# Side-chain recognition between a minibinder and an Inovirus Gp2 family protein

The target is an Inovirus Gp2 family protein from Comamonadaceae, possibly a single domain of it.

Target sequence: MHPKIHTLRGPFGLGELVKKIETSATSLKKRTRTARKKIKAVTREHRRIAKVKGLYATALTLTYAKEADFCPKHVTRFINCLRAKLKRQGHALLYVWILERASALHYHLVLWVPRGFAISHADLAKWWPWGSTWTERCRKVSAWIHYISKPECKAHLPISARAYGYGGLDELGKDAAHKAMLPHWLKAMVDKSAKVRRVTKVGWVDMNTGEVYESPWVWTPCGPRLKPLVAATGGTDGA

Starting minibinder, 67 residues: MKKYDLSEFDGLEFFGDPKLVAAAGKLWKRGQKFLASSYFSEEEKDILRELMEVLKEQAMHALDLMT

Modelled complex:
């Protein structure tokens, strides 16, 4: 029935109300895709892996001199060059990046690299020819991740741009990052390897078993409410 | 219109936007008033009902992620 929205031109503003409802639903849908929660979980798992492998955090900023040069493949090209260099030294690349538009359009990256690893100025200029680069030691990784993952001005990103990316998790890390995106009430009910997705009009579904988990919260137009925990008065329903 | 109550969000670690959830509640209430009107056809009301259900589902999803 969405194709008929534009036919609603009657008096009393029905067409306008329907458009506002559609806009609100779209805005809410975008809010279910938050970088901060995912990136914090990924960084926690990177730290676990890095402790075992003797890796250290480095902060890197890639800045566009001309925003019109933006292409979503540019960061992938940079990451591929970096991954290849580390692979030649026997290391996988652990990385997170966040795209931000402030005074300039730029990527903030956190890389986990072996001691003494450095990218030469020549390699940086070759790998990122669209502007400037800045590298520094990342002494307080959690604080830096919190700072760069602020959800401000998300509408300012270029069309087709991804807000963040990451890589280098092991299987345990992938499971943990998935679980971190679940509601708090659901995390307590599932093991760390569970694959649970929200299915519209059904609930949260375990993709392996088909089990459906229903939220203990009820959305109401007057505010959220917890569902009653006590069975209906005056009866035994299943006993 | 009754004020939207956000007190259940107090103390929760927030990475969503409770103002968007509250705005959805206001729009839903307005939609209910239009559904109660005898002015609109059932076909028009069916379109509104469908979009109100989509709005409700997105609000519930956002609430789950905040809790």
């Amino acid at each position: 029935m969405h194709p008929k929205i534009h036919t609603l031109r009657g008096p009393f503003g029905l067409g306008e109300l329907v458009k506002k409802i559609e806009t609100s639903a779209t805005s809410l849908k975008k809010r279910t895709r938050t970088a901060r929660k995912k990136i914090k979980a990924v960084t926690r798992e990177h730290r676990r892996i890095a402790k075992v492998k003797g890796l250290y955090a480095t902060a890197l900023t890639l800045t566009y001199a001309k925003e019109a040069d933006f292409c979503p493949k540019h960061v992938t090209r940079f990451i591929n060059c970096l991954r290849a260099k580390l692979k030649r030294q026997g290391h996988a690349l652990l990385y997170v990046w966040i795209l931000e538009r402030a005074s300039a359009l730029h990527y903030h990256l956190v890389l986990w690299v072996p001691r003494g690893f450095a990218i030469s100025h020549a390699d940086l200029a070759k790998w990122w020819p669209w502007g400037s680069t800045w590298t520094e030691r990342c002494r307080k990784v959690s604080a830096w991740i919190h700072y760069i993952s602020k959800p401000e001005c998300k509408a300012h990103l270029p069309i087709s741009a991804r807000a963040y990316g990451y890589g280098g998790l092991d299987e345990l890390g992938k499971d943990a990052a998935h679980k971190a995106m679940l509601p708090h009430w659901l995390k307590a009910m599932v093991d760390k390897s569970a694959k649970v997705r929200r299915v519209t009009k059904v609930g949260w579904v375990d993709m392996n078993t088909g089990e459906v988990y229903e939220s203990p919260w009820v959305w109401t137009p007057c505010g959220p409410r917890l569902k009653p925990l006590v069975a209906a008065t005056g009866g035994t329903d299943g006993a | 219109m009754k004020k939207y109550d956000l007190s259940e969000f107090d103390g929760l670690e927030f990475f969503g936007d409770p103002k968007l959830v509250a705005a959805a509640g206001k729009l839903w209430k307005r939609g209910q008033k239009f559904l109660a009107s005898s002015y609109f056809s059932e076909e028009e009301k069916d379109i509104l009902r469908e979009l109100m259900e989509v709005l409700k589902e997105q609000a519930m999803h956002a609430l789950d992620l905040m809790t």

The site has two main parts. The target's N-terminal helices offer aliphatic residues, including L14, L17, I21 and L28, among basic ones such as K20 and R31. A region of strands and loops supplies R198, W204, W217 and W219. The binder meets them with two helices and adjoining loops.

All structures and effects described here come from computational prediction, and none has been measured. Each candidate is made from, and compared with, the baseline, the best design up to that point. Substitutions always refer to the binder.

## 1. Y4L/L48Y

Binder Y4, in a loop, lies against target P221, C222 and G223, while L48 in helix 2 grazes target L14, L17, V18 and I21. The candidate scores far below the baseline, and no reliable complex is modelled. Losing the ring at position 4 or crowding the aliphatic patch at position 48 could be responsible.

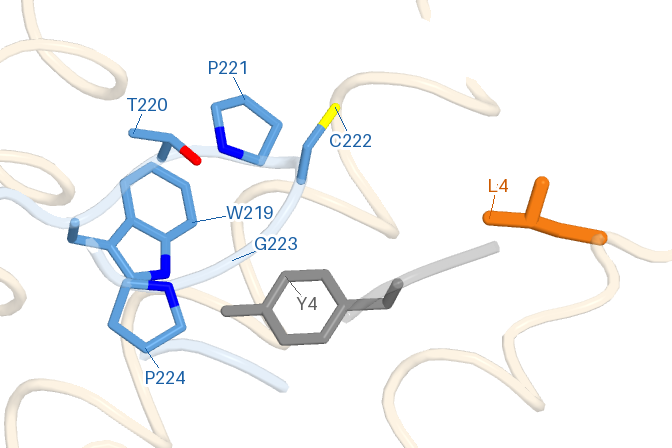
Y4L is laid onto the baseline pose near target P221, C222 and G223, with the old side chain gray, the new one orange and target residues blue. The close-ups each come from a single predicted structure, whose polar contacts are dashed; the discussion ignores those that don't recur across predictions.

## 2. D64L

In helix 2, binder D64 forms a salt bridge with target R198 and hydrogen bonds with target W204 and S215. Leucine here is predicted to be very harmful, leaving the binder's placement uncertain. It is roughly aspartate's shape but has neither charge nor side-chain acceptors, which suggests that this polar network anchors the helix.

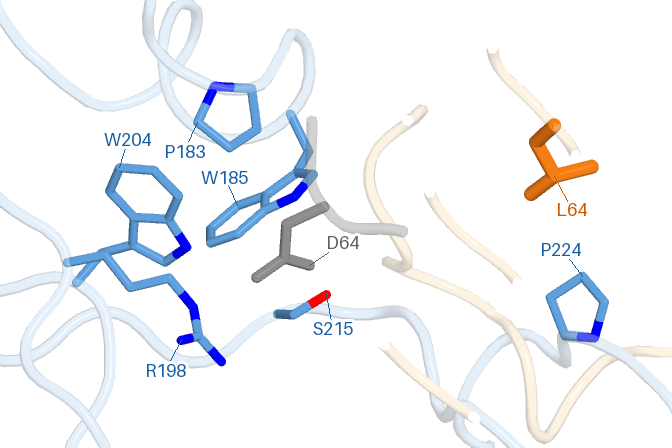
D64L is superimposed on the baseline pose beside target R198, W204 and S215.

## 3. F14N/S38D

Neither of the binder's loop residues F14 and S38 keeps a consistent contact with the target. Predicted affinity rises sharply, and this candidate becomes the baseline. N14 and D38 also lack lasting partners, although binder T67 gains a backbone hydrogen bond with target W185. Local contacts do not explain the gain; one or both substitutions may alter loop conformation.

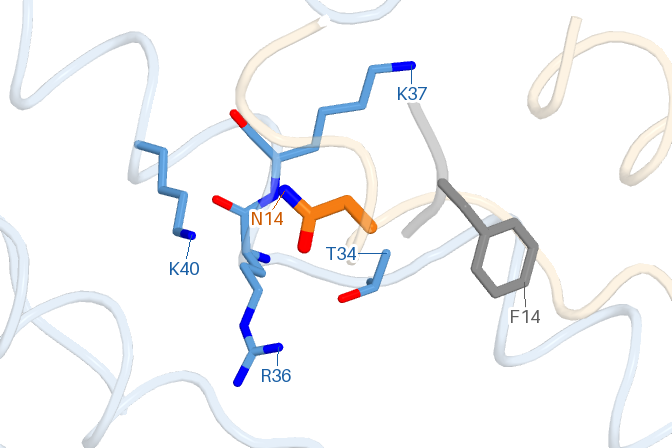
F14N appears near target T34, R36, K37 and K40, with the old binder laid onto the new pose.

## 4. E13Y/D64L

Binder loop residue E13 has no regular partner, whereas D64 bonds with target R198, W204 and S215 and now meets W185 too. The pair scores far below the baseline and yields no dependable pose. Since D64L was damaging alone, the missing carboxylate is a sufficient explanation, and little can be said about E13Y.

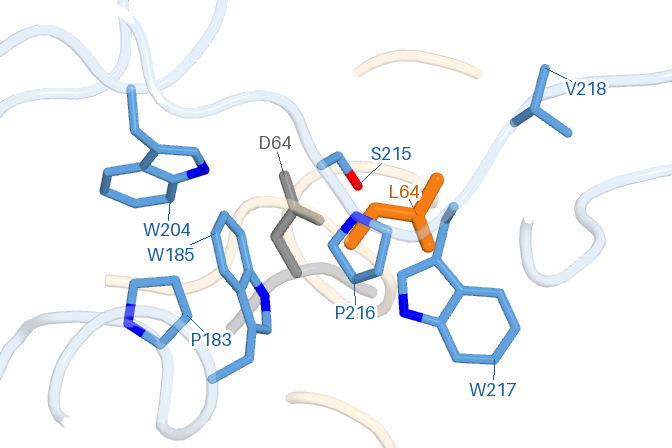
D64L is overlaid on the baseline pose among target W185, W204 and S215.

## 5. D17L

Binder D17, in helix 1, paired with target R31 in the starting design but only brushes it in the baseline. The substitution is predicted to be helpful and is carried forward. L17 rests against R31, plausibly using the hydrocarbon portion of the arginine. Elsewhere, binder M1 and K3 reach target F12, while binder T67 loses its bond to target W185.

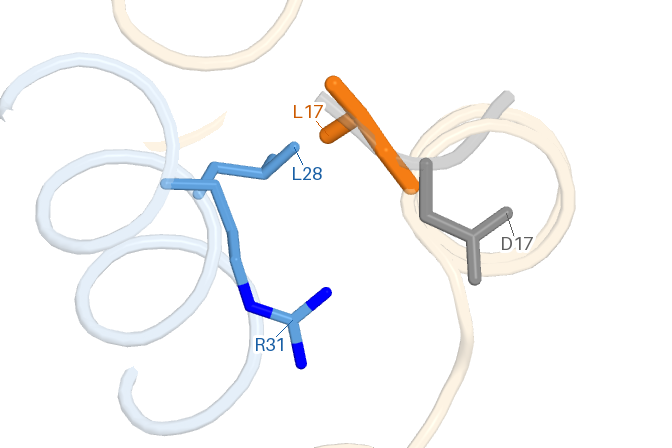
D17L is shown with target L28 and R31.

## 6. E44F/E57L/L63Y/L65N

Along helix 2, binder E44 and E57 form salt bridges with target R9 and R198, respectively. Binder L63 touches target W217 and P224, and binder L65 touches target T32, P183 and W204. Predicted affinity falls steeply, with no trustworthy arrangement of the chains. Removing ion pairs while making nonpolar contacts more polar may be costly, but the effects cannot be separated.

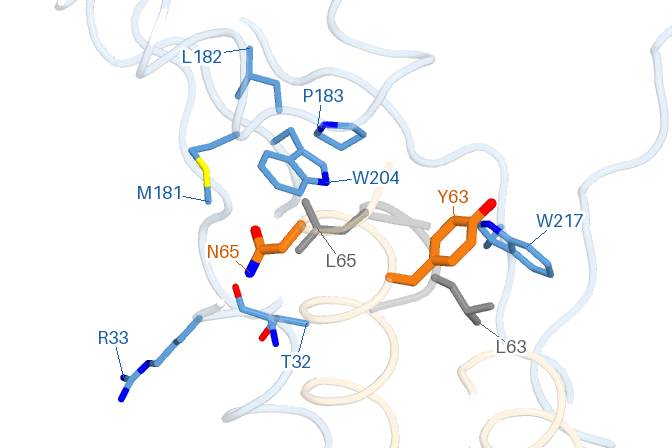
L65N and L63Y are laid onto the baseline pose near target T32, P183, W204 and W217.

## 7. L48D/E57K/A62L/L65R

Binder L48 contacts target V18, and binder E57 pairs with target R198. Farther along helix 2, A62 skims target L28 and T32, and L65 lies against target T32, P183 and W204. The combination is predicted to be strongly harmful, and its pose is unresolved. Likely liabilities include charges at formerly nonpolar contacts and a lysine facing R198.

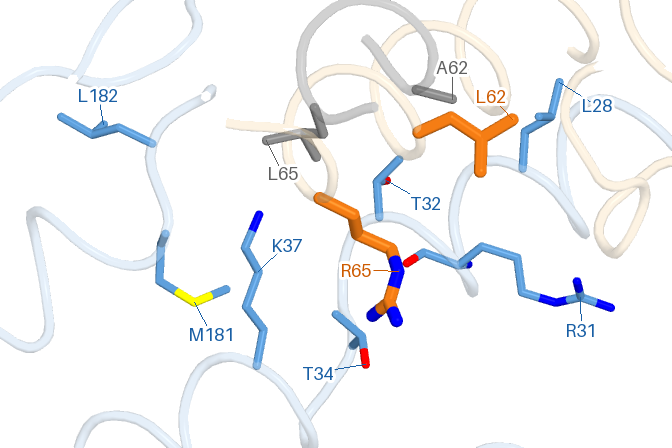
L65R and A62L are superimposed on the baseline pose by target L28, R31, T32 and M181.

## 8. L27R

From helix 1, binder L27 leans on target K20 and I21. The arginine variant scores far below the baseline. R27 still touches K20 and adds a hydrogen bond to target S24, but gives up I21. The new bond probably cannot repay the lost hydrophobic contact and the cost of placing a positive charge beside a lysine.

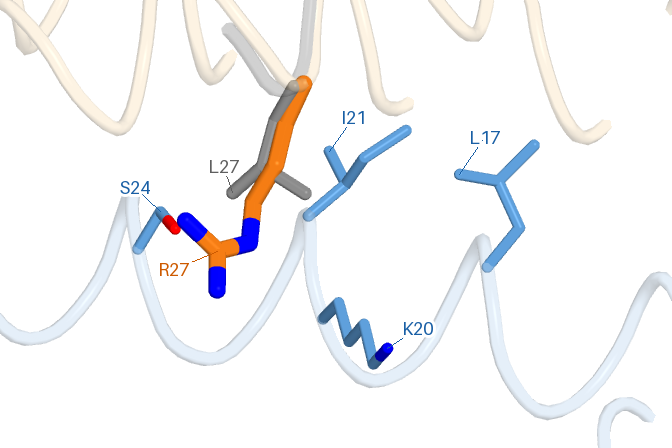
L27R is shown among target L17, K20, I21 and S24.

## 9. M1Q/D10N/L20F/Q32R

In the binder's N-terminal loop, M1 touches target F12 and D10 forms a salt bridge with target K20. In helix 1, L20 meets target S27 and L28, and Q32 just reaches target P221. Predicted affinity falls markedly.

The binder shifts, and although R32 donates a hydrogen bond to the P221 backbone, Q1, N10 and F20 hold no stable contacts. The lost ion pair and packing plausibly outweigh that bond.

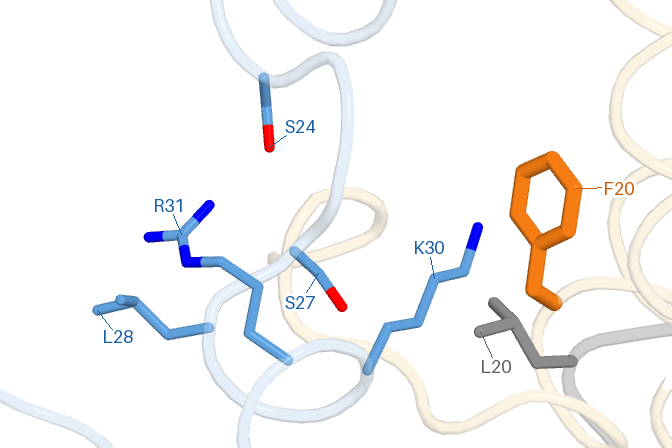
L20F is shown near target S24, S27, L28 and R31.

## 10. W28Y/A59M

Binder W28 in helix 1 and A59 in helix 2 both contact target W219, and W28 also hydrogen-bonds to the backbone of target P221. Together the substitutions are predicted to be very harmful. Both new residues touch W219, but Y28 meets P221 without the hydrogen bond. That loss may matter, or methionine may be too bulky for alanine's place.

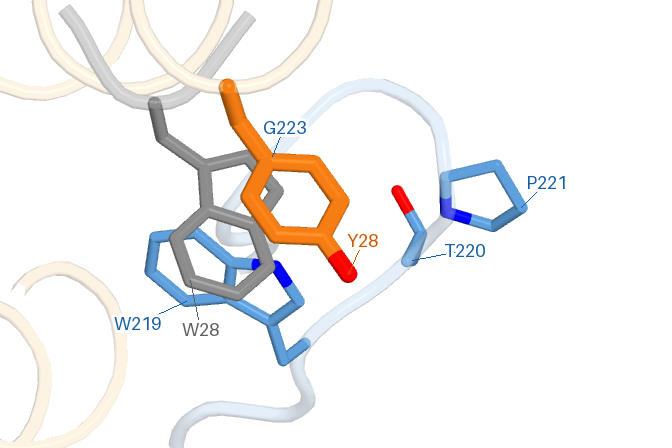
W28Y is shown beside target W219, T220, P221 and G223.

## 11. F15V/E44K/E50D/L55F

Binder loop residue F15 makes a backbone hydrogen bond to target R31. In helix 2, E44 pairs with target R9 and touches L8 and L14; E50 hydrogen-bonds to target H2; and L55 sits against target I21, S24 and A25. The candidate scores above the baseline and replaces it.

F55 keeps the leucine's partners and adds target L28 and W219, bridging both parts of the site. V15 retains the backbone bond, K44 keeps the packing without the salt bridge, and D50 scarcely reaches H2. The larger ring at position 55 is a plausible source of the gain, though no candidate isolates it.

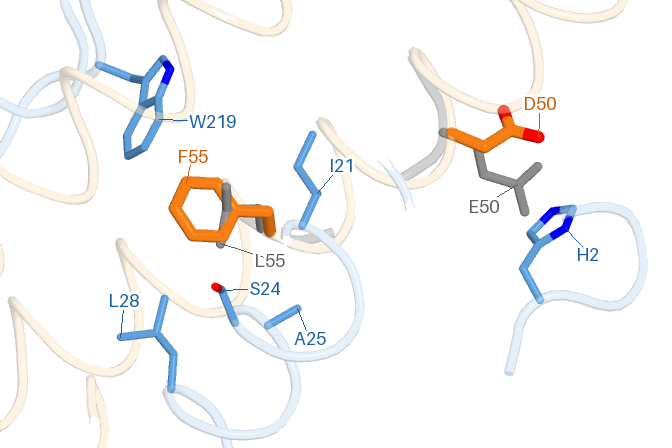
L55F and E50D are shown with target H2, I21, S24, A25, L28 and W219.

## 12. Q58I/L63A

In helix 2, binder Q58 lies along target A25 and K29, and binder L63 against target W217 and P224. Predicted affinity falls a long way. The pose moves, with I58 losing K29 and A63 keeping the leucine's partners. Alanine may cover those partners less fully, or the branched isoleucine may fit the helix poorly.

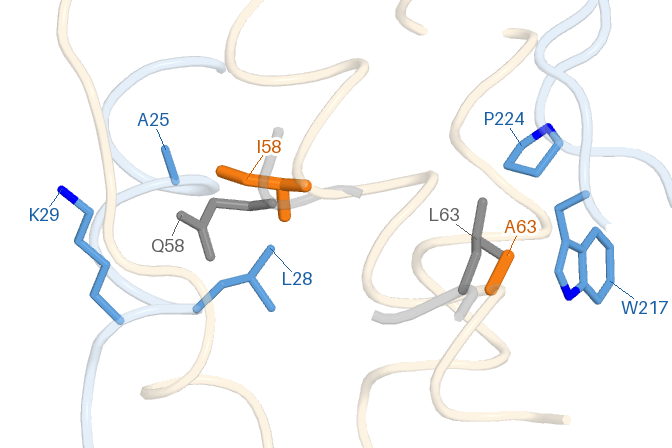
L63A and Q58I appear with target A25, K29, W217 and P224.

## 13. Q58D/D64L

Binder Q58 contacts target A25 and K29, while binder D64 engages target W185, R198, W204 and S215. This pair is predicted to be severely harmful, and no convincing complex emerges. The result matches the other D64L candidates, so loss of the polar network probably masks whatever Q58D does.

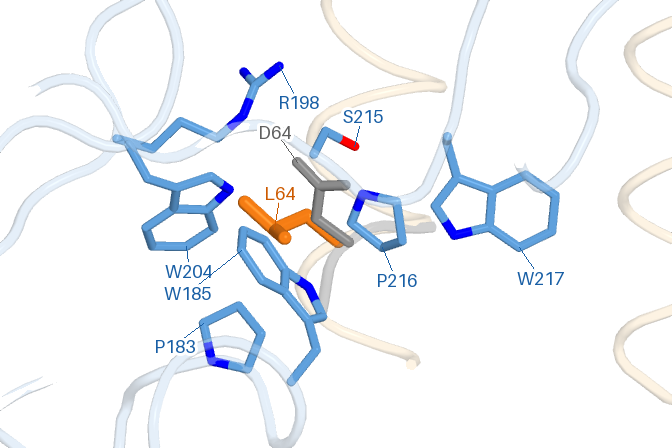
D64L is laid onto the baseline pose amid target W185, R198, W204 and S215.

## 14. M60E/H61Q

In helix 2, binder M60 stretches across target W217, V218 and W219, and its neighbor H61 meets target T32, R198 and W204. The candidate scores far below the baseline and cannot be placed reliably. Glutamate would be costly to desolvate against that nonpolar strand, and glutamine may not reproduce the packing of the histidine ring.

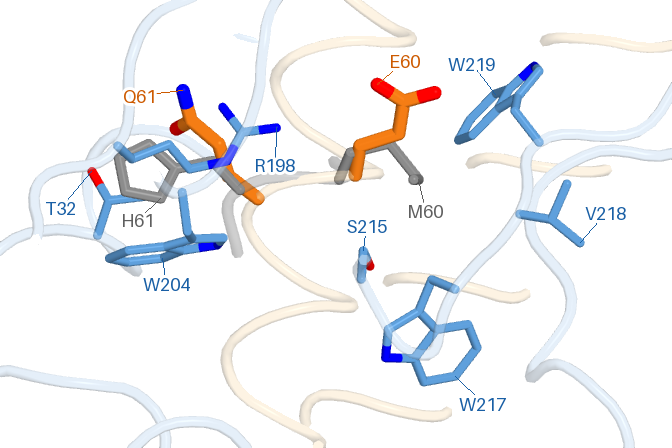
M60E and H61Q are overlaid on the baseline pose near target R198, W204, W217 and W219.

## 15. K56F

Binder K56, in helix 2, lies against target W219. With phenylalanine, predicted affinity falls sharply, and the binding geometry becomes uncertain. A flexible lysine can drape over an indole and may form a cation–π interaction; a rigid, neutral ring perhaps cannot fit the same space.

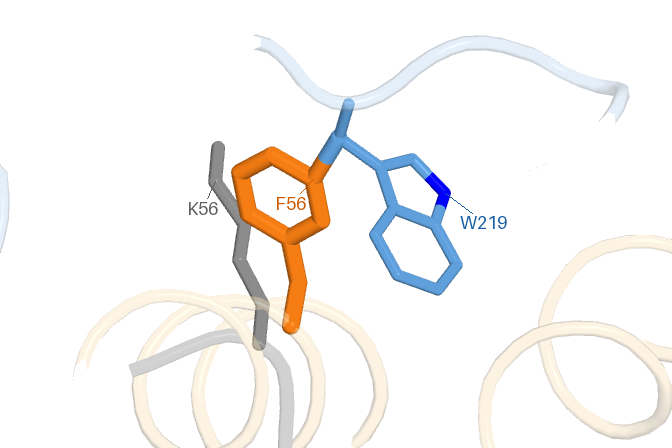
K56F is superimposed on the baseline pose next to target W219.

## 16. V21L/I47Y/E57D/H61M

Binder V21 in helix 1 touches target W217. In helix 2, I47 meets target H2, K4 and L8; E57 pairs with target R198; and H61 contacts target T32, R198 and W204. The set scores below the baseline.

D57 preserves the salt bridge, but L21 makes only glancing contacts, Y47 moves to target V18, and M61 keeps only R198. Poorer packing seems a likelier cause than the shorter acid.

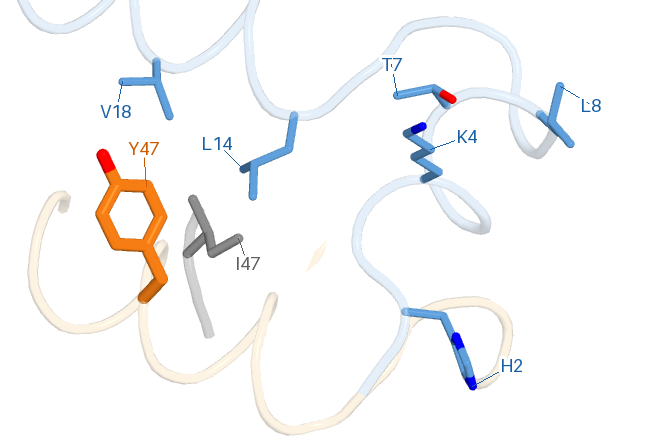
I47Y is shown among target H2, K4, L8 and V18.

## 17. L6F/V54A

Binder loop residue L6 rests on target E16 and K20, while V54 in helix 2 only grazes target A25. The pair is predicted to be harmless, scoring about level with the baseline, which is retained. F6 adds target L17, and A54 has no persistent partner. These positions may be tolerant, or small opposing effects may cancel.

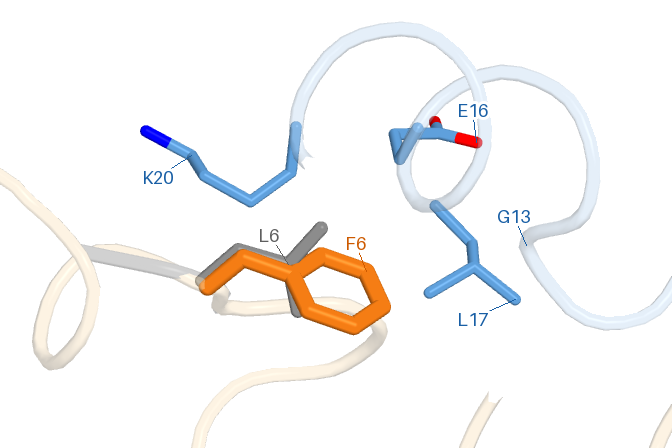
L6F is shown with target G13, E16, L17 and K20.

## The resulting design and the target's preferences

The best design is candidate 11, which carries F14N/F15V/D17L/S38D/E44K/E50D/L55F. It scores far above the starting binder, and its interface is modelled with confidence.

Final sequence: MKKYDLSEFDGLENVGLPKLVAAAGKLWKRGQKFLASDYFSEEKKDILRDLMEVFKEQAMHALDLMT

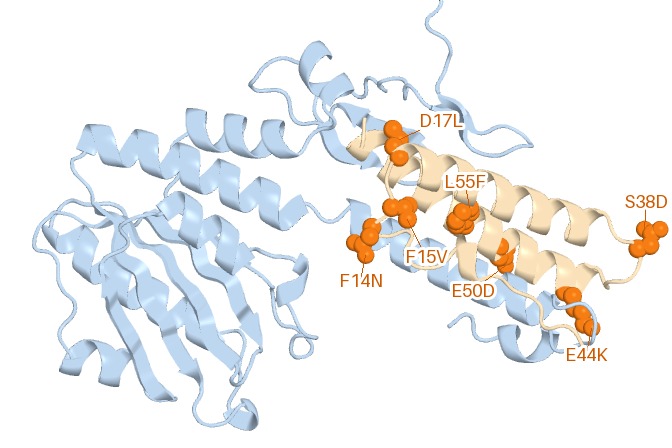
The final complex has the target in pale blue and the binder in pale orange, with side chains that differ from the start as orange spheres.

The predictions favor a broad hydrophobic interface secured by well-placed polar groups. Single substitutions give the clearest evidence. They favor aspartate over leucine at binder position 64, facing target R198, W204 and S215; leucine over arginine at 27, against target I21; and lysine over phenylalanine at 56, against target W219. Leucine is also preferred to aspartate at 17, where it contacts target W217 in the final model.

Grouped substitutions support the rest more tentatively. Binder L20, I47 and L48 suit the target's N-terminal helices as aliphatic residues, and F55 reaches from there to target W219. Binder W28, A59, M60, H61, L63 and L65 fit the tryptophan-rich region, with an acid at 57 beside target R198. The polar loop pair N14 and D38 is favored despite lacking steady contacts.

The changes to avoid, according to these predictions, are removing the carboxylate at 64, putting charge into the nonpolar contacts at 27, 48, 60 or 65, and adding aromatic bulk merely because a hydrophobic surface lies nearby.